# Designing a nanobody against Cmr5

The target was the CRISPR type III-B/RAMP module-associated protein Cmr5 from Thermodesulfobacteriota.

Target sequence: MPNLEQERAAYAWGCVQERDICTTDYVKLSKSAPALVMGNGLMQTLAFFKSKNKDHHNNLNLHIMNWLAQRFLGRQTTDFHQIMNFLHGKDSSVYRLATEETMELLRWIRQFAAAVNDSGE

Starting nanobody, numbered sequentially along the chain: QVQLVEYGGGSVQAGGYLRLSCVASGSSLNWISMGWYRQAPGKERELVASISFAGRIKYADSVKGRFTISRDNAKNTVYLQMNSLKPEDTAVYYCAARSIYDLGTLYWGQGTQVTVSS

In silico complex, binder last:
Amino acid sequence: MPNLEQERAAYAWGCVQERDICTTDYVKLSKSAPALVMGNGLMQTLAFFKSKNKDHHNNLNLHIMNWLAQRFLGRQTTDFHQIMNFLHGKDSSVYRLATEETMELLRWIRQFAAAVNDSGE
Amino acid sequence: QVQLVEYGGGSVQAGGYLRLSCVASGSSLNWISMGWYRQAPGKERELVASISFAGRIKYADSVKGRFTISRDNAKNTVYLQMNSLKPEDTAVYYCAARSIYDLGTLYWGQGTQVTVSS
Repeated sequence: MPNLEQERAAYAWGCVQERDICTTDYVKLSKSAPALVMGNGLMQTLAFFKSKNKDHHNNLNLHIMNWLAQRFLGRQTTDFHQIMNFLHGKDSSVYRLATEETMELLRWIRQFAAAVNDSGE
Repeated sequence: QVQLVEYGGGSVQAGGYLRLSCVASGSSLNWISMGWYRQAPGKERELVASISFAGRIKYADSVKGRFTISRDNAKNTVYLQMNSLKPEDTAVYYCAARSIYDLGTLYWGQGTQVTVSS
């Protein structure tokens, strides 16, 4: 059974391997997303991506939300309202853990997206 | 290590409706992509619709607006609602799945026949 770091890396790798996902825009967004999360907060970053409604924003949002849902809710969902309600309704320690999980996931996504985009071109 | 069983195939008249389901069982069912392919006699197997492990949905152009894929993760089941069926939709429909833990392996169901008569 893979440990959490291995599972996170496998999930991130799967995310970037889909042909329509790892565009130049997705790579650029994945590079900037950690700073957005740290500077503006997790909930505001997810809401920002949702409001932009471009393919790469929606795809990265789906990747983050689905991971957090499995990690914290025990089920996979890409329902934006369910994820936002979860994050809004939790105490600061749970919110901080969700933020840390997102940052760790984004570290893998950023690295893998850059590698796949260079190789897939 | 993933087994897929399709349900819901059959014969209908053009303009009719069918709903297929595919139940996944086995190990490593976290983070699986699931989808539907079809193969008409003498033709290559083609993607109809898929839901990735991350929830992203894709459709073949030939079925957009008529077919809807959905998934119930609690039951490890994927559905294909087929509306406004045409004789050209006649094929064996196969469920397929891939786990992120074994990206090199695509699992297949046994297939279910869909026949649309004019």

All structures and binding outcomes here were computed, not measured.

## Round 1

The Phe53His + Ile100Val variant's predicted affinity rose above that of the starting design. In CDR2, His53 kept phenylalanine's contacts with target Tyr11, Gly14 and Cys15, and added hydrogen bonds to the backbone of Tyr11 and Cys15. In CDR3, the smaller Val100 retained target Ala10 but lost Tyr11. A ring able to hydrogen-bond may suit this helix, though neither substitution was tested alone. The variant became the parent.

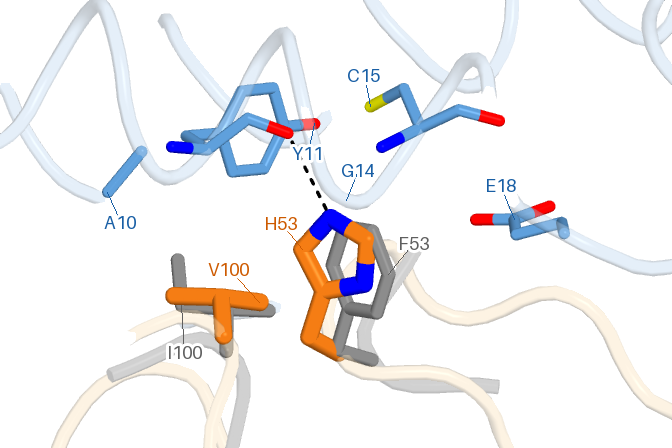
Phe53His + Ile100Val near target Ala10, Tyr11, Gly14 and Cys15, with old side chains gray, new ones orange and target residues blue. In every panel, a dashed line is a polar contact in that particular model; the description keeps to bonds found in a majority of the models.

## Round 2

Leu29Ser + Ser52Tyr was expected to lower affinity sharply. Leu29 in CDR1 had made no steady target contact, while Ser52 in CDR2 had hydrogen-bonded to target Glu18. Tyrosine may have been too bulky there, but the variant could not be placed reliably, leaving the cause uncertain.

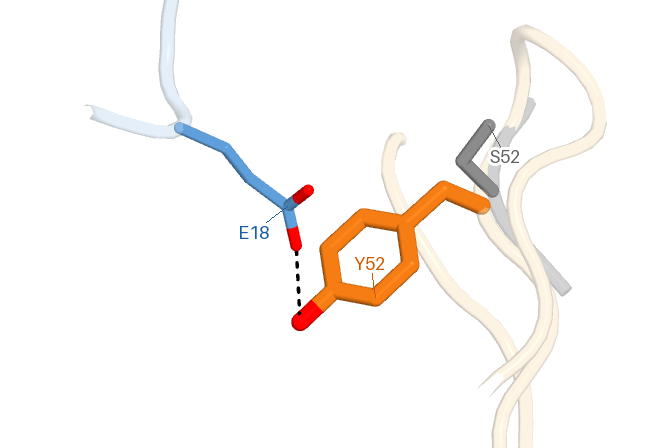
Ser52Tyr beside target Glu18.

## Round 3

Ile32Tyr + Ala54Asn + Tyr101Phe strongly disfavored binding in the model, and no dependable complex emerged. In the parent, Ile32 had no steady target contact, Ala54 lay against target Tyr11 with a backbone hydrogen bond to Asn66, and Tyr101 touched target Pro2, Glu7 and Ala10. The loss could not be assigned from this round alone.

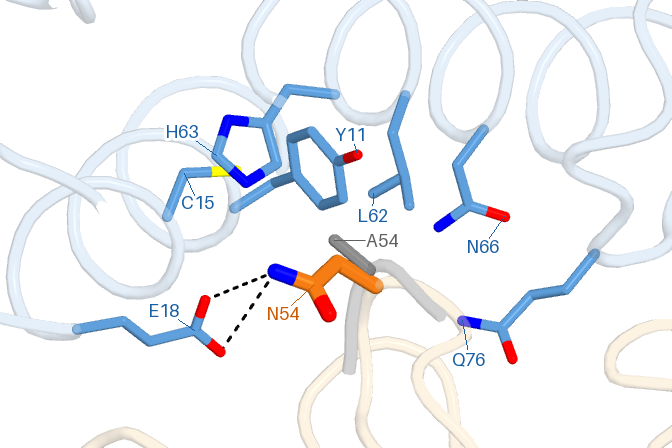
Ala54Asn among target Tyr11, Leu62, His63 and Asn66.

## Round 4

For Gly55Thr + Val100Leu, the predicted verdict was a large loss, with the binding geometry unresolved. Gly55 had only grazed target Leu62, Asn66 and Thr77, and Val100 had rested on target Ala10. Threonine could have restricted the CDR2 backbone, or leucine's different branching could have fitted the helix poorly.

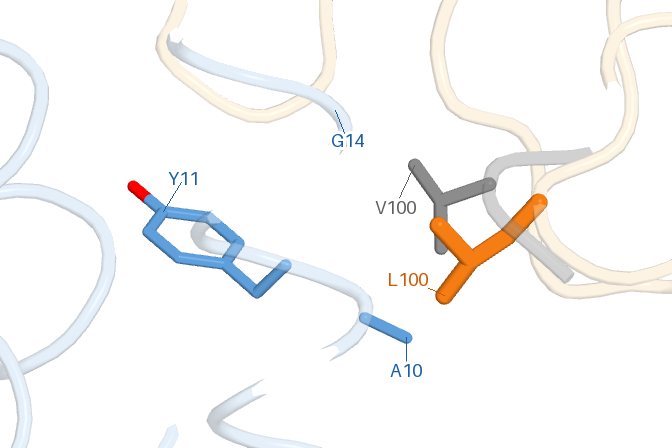
Gly55Thr + Val100Leu laid onto the parent's pose, showing Val100Leu near target Ala10, Tyr11 and Gly14.

## Round 5

By the model's reckoning, Tyr101Phe was a stronger binder than the parent, and it was carried forward. The CDR3 ring still touched target Pro2, Glu7 and Ala10, so the hydroxyl appeared dispensable on this partly nonpolar patch. Binder Asn30 gained contact with target Gln70, and Val100 with Gly14. Binder Trp31, however, lost its hydrogen bond to target Glu7 and its contacts with Tyr11 and Gln70, so contacts alone did not explain the gain. The result pointed to Ile32Tyr or Ala54Asn as the problem in round 3.

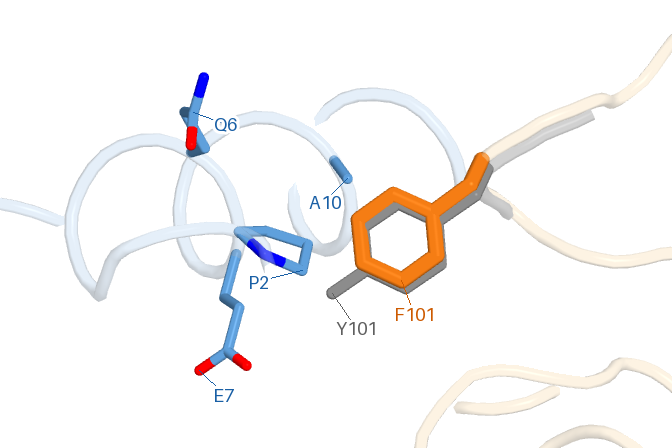
Tyr101Phe beside target Pro2, Gln6, Glu7 and Ala10.

## Round 6

Asn30Gln + Trp31Asn + Val100Ser gave a far looser predicted binder, without a trustworthy pose. The parent's Asn30 had touched target Gln70, Trp31 had covered Glu7 and Trp67, and Val100 had met Ala10 and Gly14. Exchanging tryptophan and valine for smaller polar residues plausibly removed useful hydrophobic surface.

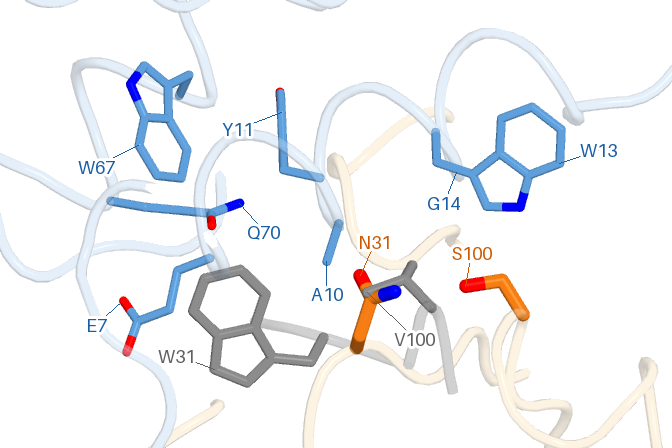
Trp31Asn + Val100Ser near target Glu7, Ala10, Gly14 and Trp67.

## Round 7

The Asn30Gly + Ala54Val variant's affinity probably sank far below the parent's. Gly30 traded contact with target Gln70 for a backbone hydrogen bond to Gln76. Val54 reached beyond target Tyr11 to Leu62 and His63, and its backbone bonded to Asn66. Binder Trp31 recovered the contacts lost in round 5, but His53 and framework Arg71 lost their hydrogen bonds to target Gln76. The added contacts may have come at the price of a poorer overall fit.

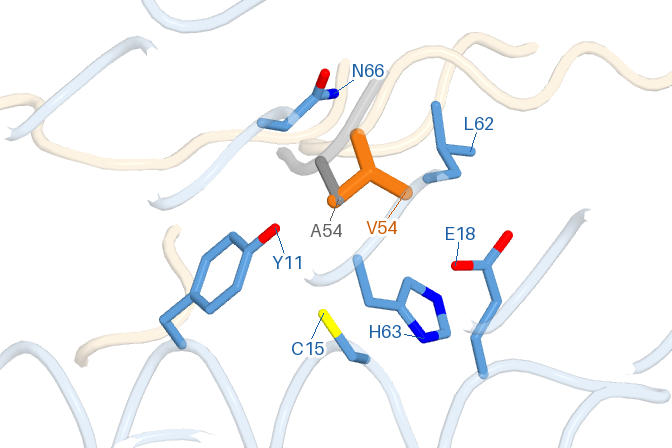
Ala54Val among target Tyr11, Leu62, His63 and Asn66.

## Round 8

Gly55Glu + Arg56Phe + Val100Ala was expected to weaken binding greatly, and its placement was uncertain. Arg56 in CDR2 had formed a salt bridge with target Glu18, hydrogen-bonded to the Arg19 backbone and lain along Ile21 and Leu62. Phenylalanine could supply neither polar interaction. Glutamate also added charge at a marginal contact, and alanine offered target Ala10 and Gly14 less surface.

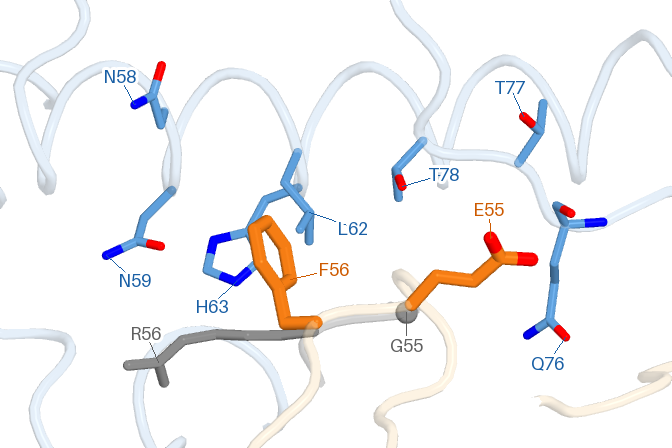
Arg56Phe + Gly55Glu laid onto the parent's pose, near target Asn59, Leu62, His63 and Thr78.

## Round 9

Ser52Gly + Val100Asp strongly disfavored predicted binding and left no credible pose. Glycine lacked the serine hydroxyl available to target Glu18, while aspartate put a charge where valine had met target Ala10 and Gly14. Either could have been costly.

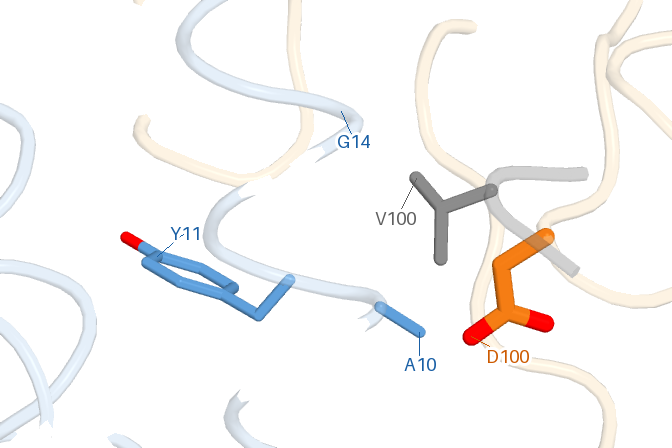
Val100Asp laid onto the parent's pose, beside target Ala10, Tyr11 and Gly14.

## Round 10

Asn30His + Trp31Thr + Gly55Lys returned a large predicted loss, with no reliable complex to inspect. Threonine was unlikely to cover target Glu7 and Trp67 as tryptophan had. Its effect could not be separated from those of the changes beside target Gln70 and near Leu62 and Thr78.

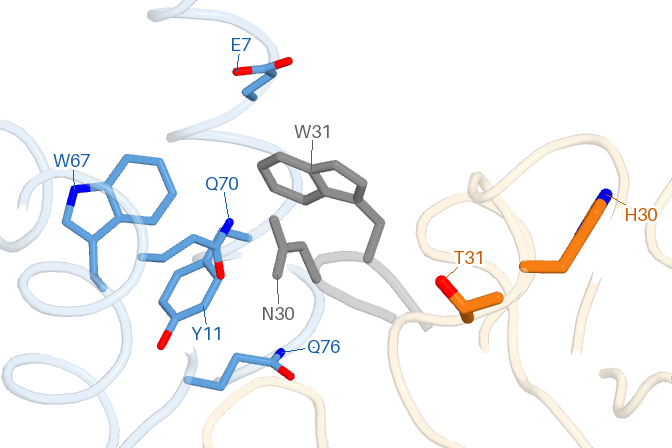
Trp31Thr + Asn30His laid onto the parent's pose, near target Glu7, Trp67 and Gln70.

## Round 11

By the model's reckoning, Gly55Arg bound about as well as the parent, which was retained. Where glycine had just brushed target Leu62 and Thr78, arginine lay against Asn66 and Thr78 and hydrogen-bonded to Asn66. Binder His53, Arg71 and Asn73 each lost an interaction with target Gln76, perhaps offsetting this. Position 55 could evidently accommodate a long side chain.

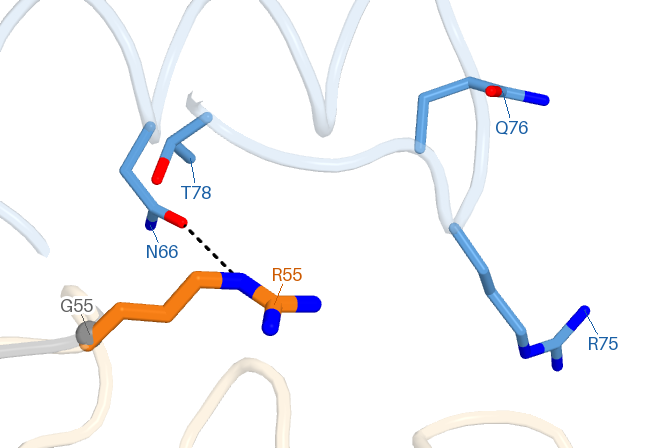
Gly55Arg near target Asn66, Arg75, Gln76 and Thr78.

## Round 12

Asn30Gly + His53Phe + Ala54Leu made a much looser binder in the prediction. Gly30 again exchanged target Gln70 for the backbone bond to Gln76. Phe53 added contact with target Glu18 but lost histidine's hydrogen bond to the Tyr11 backbone. Leu54 spread from target Tyr11 to Cys15, Glu18 and His63. Elsewhere, binder Lys58 lost its salt bridge with target Asp20, and Arg71 lost Gln76. Enlarging residue 54 may have displaced CDR2, although this round and round 7 also shared Asn30Gly.

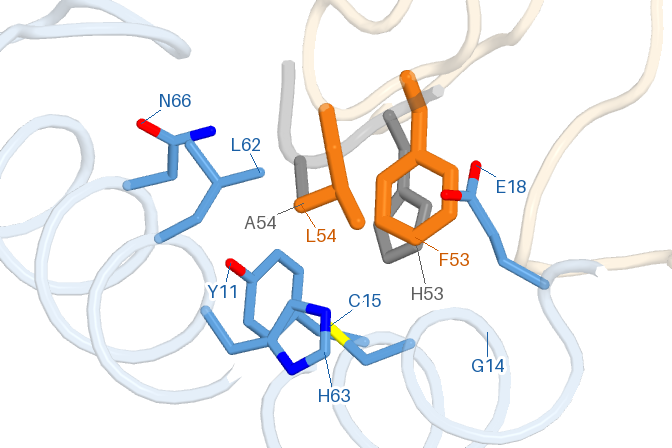
His53Phe + Ala54Leu among target Tyr11, Cys15, Glu18 and His63.

## Round 13

The Lys58Arg + Val100Lys variant's affinity probably fell far below the parent's, and its pose was undetermined. Arginine preserved the charge with which Lys58 had paired with target Asp20. The likelier liability was the long, charged Lys100 facing nonpolar target Ala10 and Gly14.

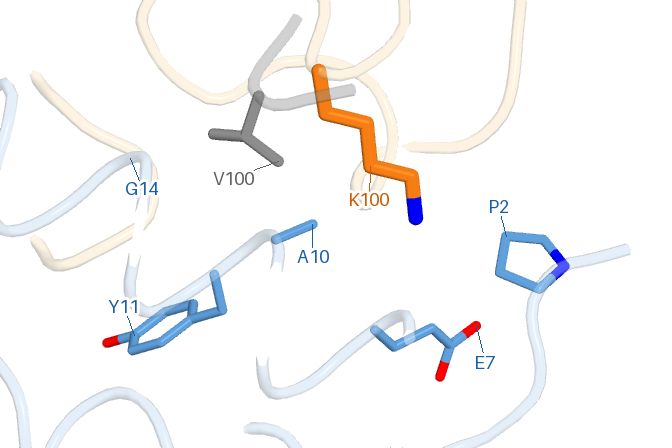
Val100Lys laid onto the parent's pose, near target Glu7, Ala10, Tyr11 and Gly14.

## Round 14

Asn30Ser + Trp31Pro + Arg56Tyr was expected to reduce affinity severely, and the model found no convincing arrangement. Besides shortening the residue beside target Gln70, it removed both the indole against target Trp67 and the charge paired with Glu18. Proline may also have distorted CDR1.

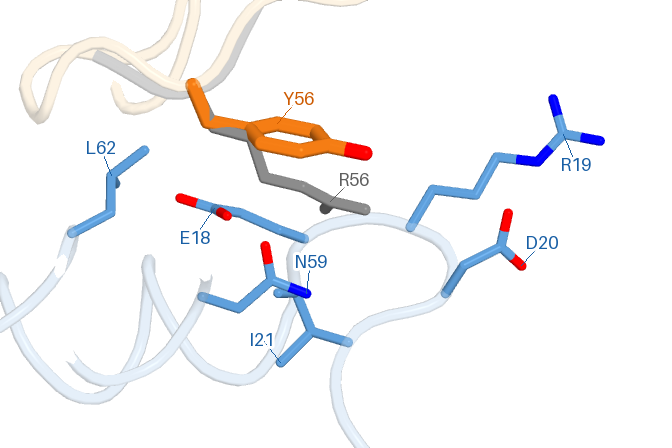
Arg56Tyr laid onto the parent's pose, near target Glu18, Arg19, Ile21 and Leu62.

## Round 15

Ser52Gly + Gly55Asn + Leu103Phe heavily disfavored computed binding, again without a secure pose. Leu103 in CDR3 had lain against target Trp13 and Gln17, where a rigid ring may have fitted less well. As in round 9, the serine facing target Glu18 was also gone, and the part played by Asn55 was unknown.

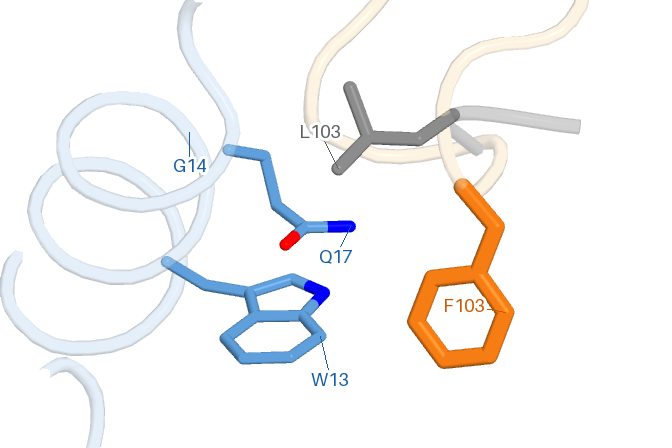
Leu103Phe laid onto the parent's pose, beside target Trp13, Gly14 and Gln17.

## Round 16

For Gly55Arg + Lys58Tyr + Gly104Asp, the predicted verdict was a gain, and all three substitutions were kept. Arg55 now touched target Gln76 and Thr78 and hydrogen-bonded to the Gln76 backbone, while binder His53 and Arg71 each lost an interaction with Gln76. Tyr58 gave up the salt bridge to target Asp20 and lay against Arg19, a positive residue that lysine had approached unfavorably in round 1. Residue 104 made no steady target contact before or after. Because Gly55Arg alone had been neutral, the gain presumably required at least one of its companions.

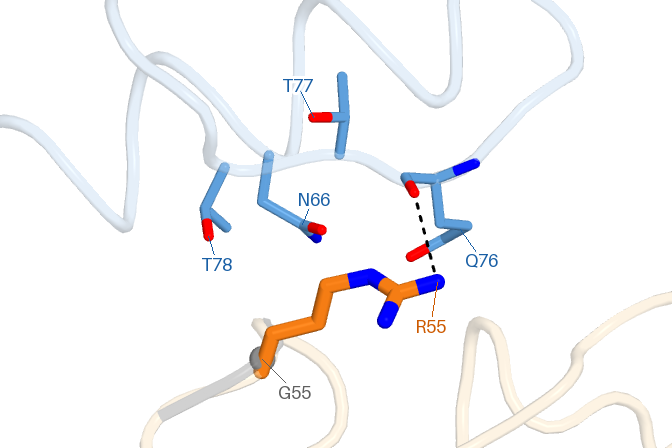
Gly55Arg near target Asn66, Gln76, Thr77 and Thr78.

## The resulting design

The round 16 variant was the best overall, with a confidently modelled interface and far better predicted binding than the start. It carried Phe53His + Gly55Arg + Lys58Tyr + Ile100Val + Tyr101Phe + Gly104Asp.

Final nanobody: QVQLVEYGGGSVQAGGYLRLSCVASGSSLNWISMGWYRQAPGKERELVASISHARRIYYADSVKGRFTISRDNAKNTVYLQMNSLKPEDTAVYYCAARSVFDLDTLYWGQGTQVTVSS

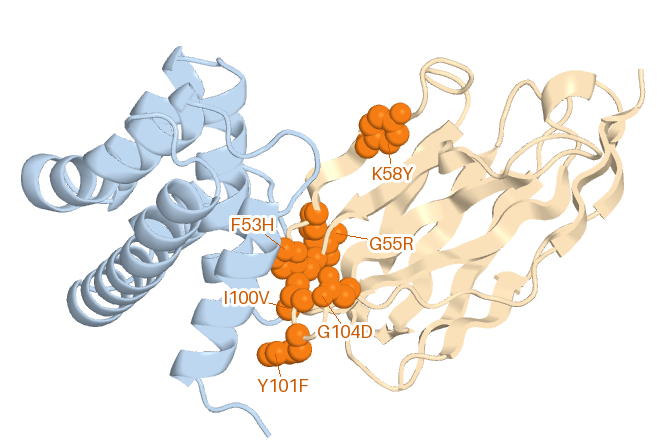
The whole final complex, with the target pale blue, the binder pale orange and side chains that differ from the start as orange spheres.

## What the predictions favored for this target

The predictions favored nonpolar cover for the target's first helix and its surroundings: Val100 on Ala10 and Gly14, Phe101 on Pro2 and Ala10, Leu103 on Trp13 and Gln17, and the large Trp31 ring on Glu7 and Trp67.

In CDR2, they favored hydrogen-bonding side chains, with Ser52 facing target Glu18, His53 reaching the Tyr11 backbone, and Arg56 bonding to Glu18, Asn59 and the Arg19 backbone. A small Ala54 sat against target Tyr11 and Asn66. Arg55 near target Gln76 was tolerated, and Tyr58 against Arg19 belonged to the best combination.

The changes to avoid appeared to be replacing binder Trp31, Ser52 or Arg56, enlarging Ala54, and putting a polar, charged, smaller or differently branched residue at Val100. These warnings remained inferences, since every large predicted loss involved several substitutions at once.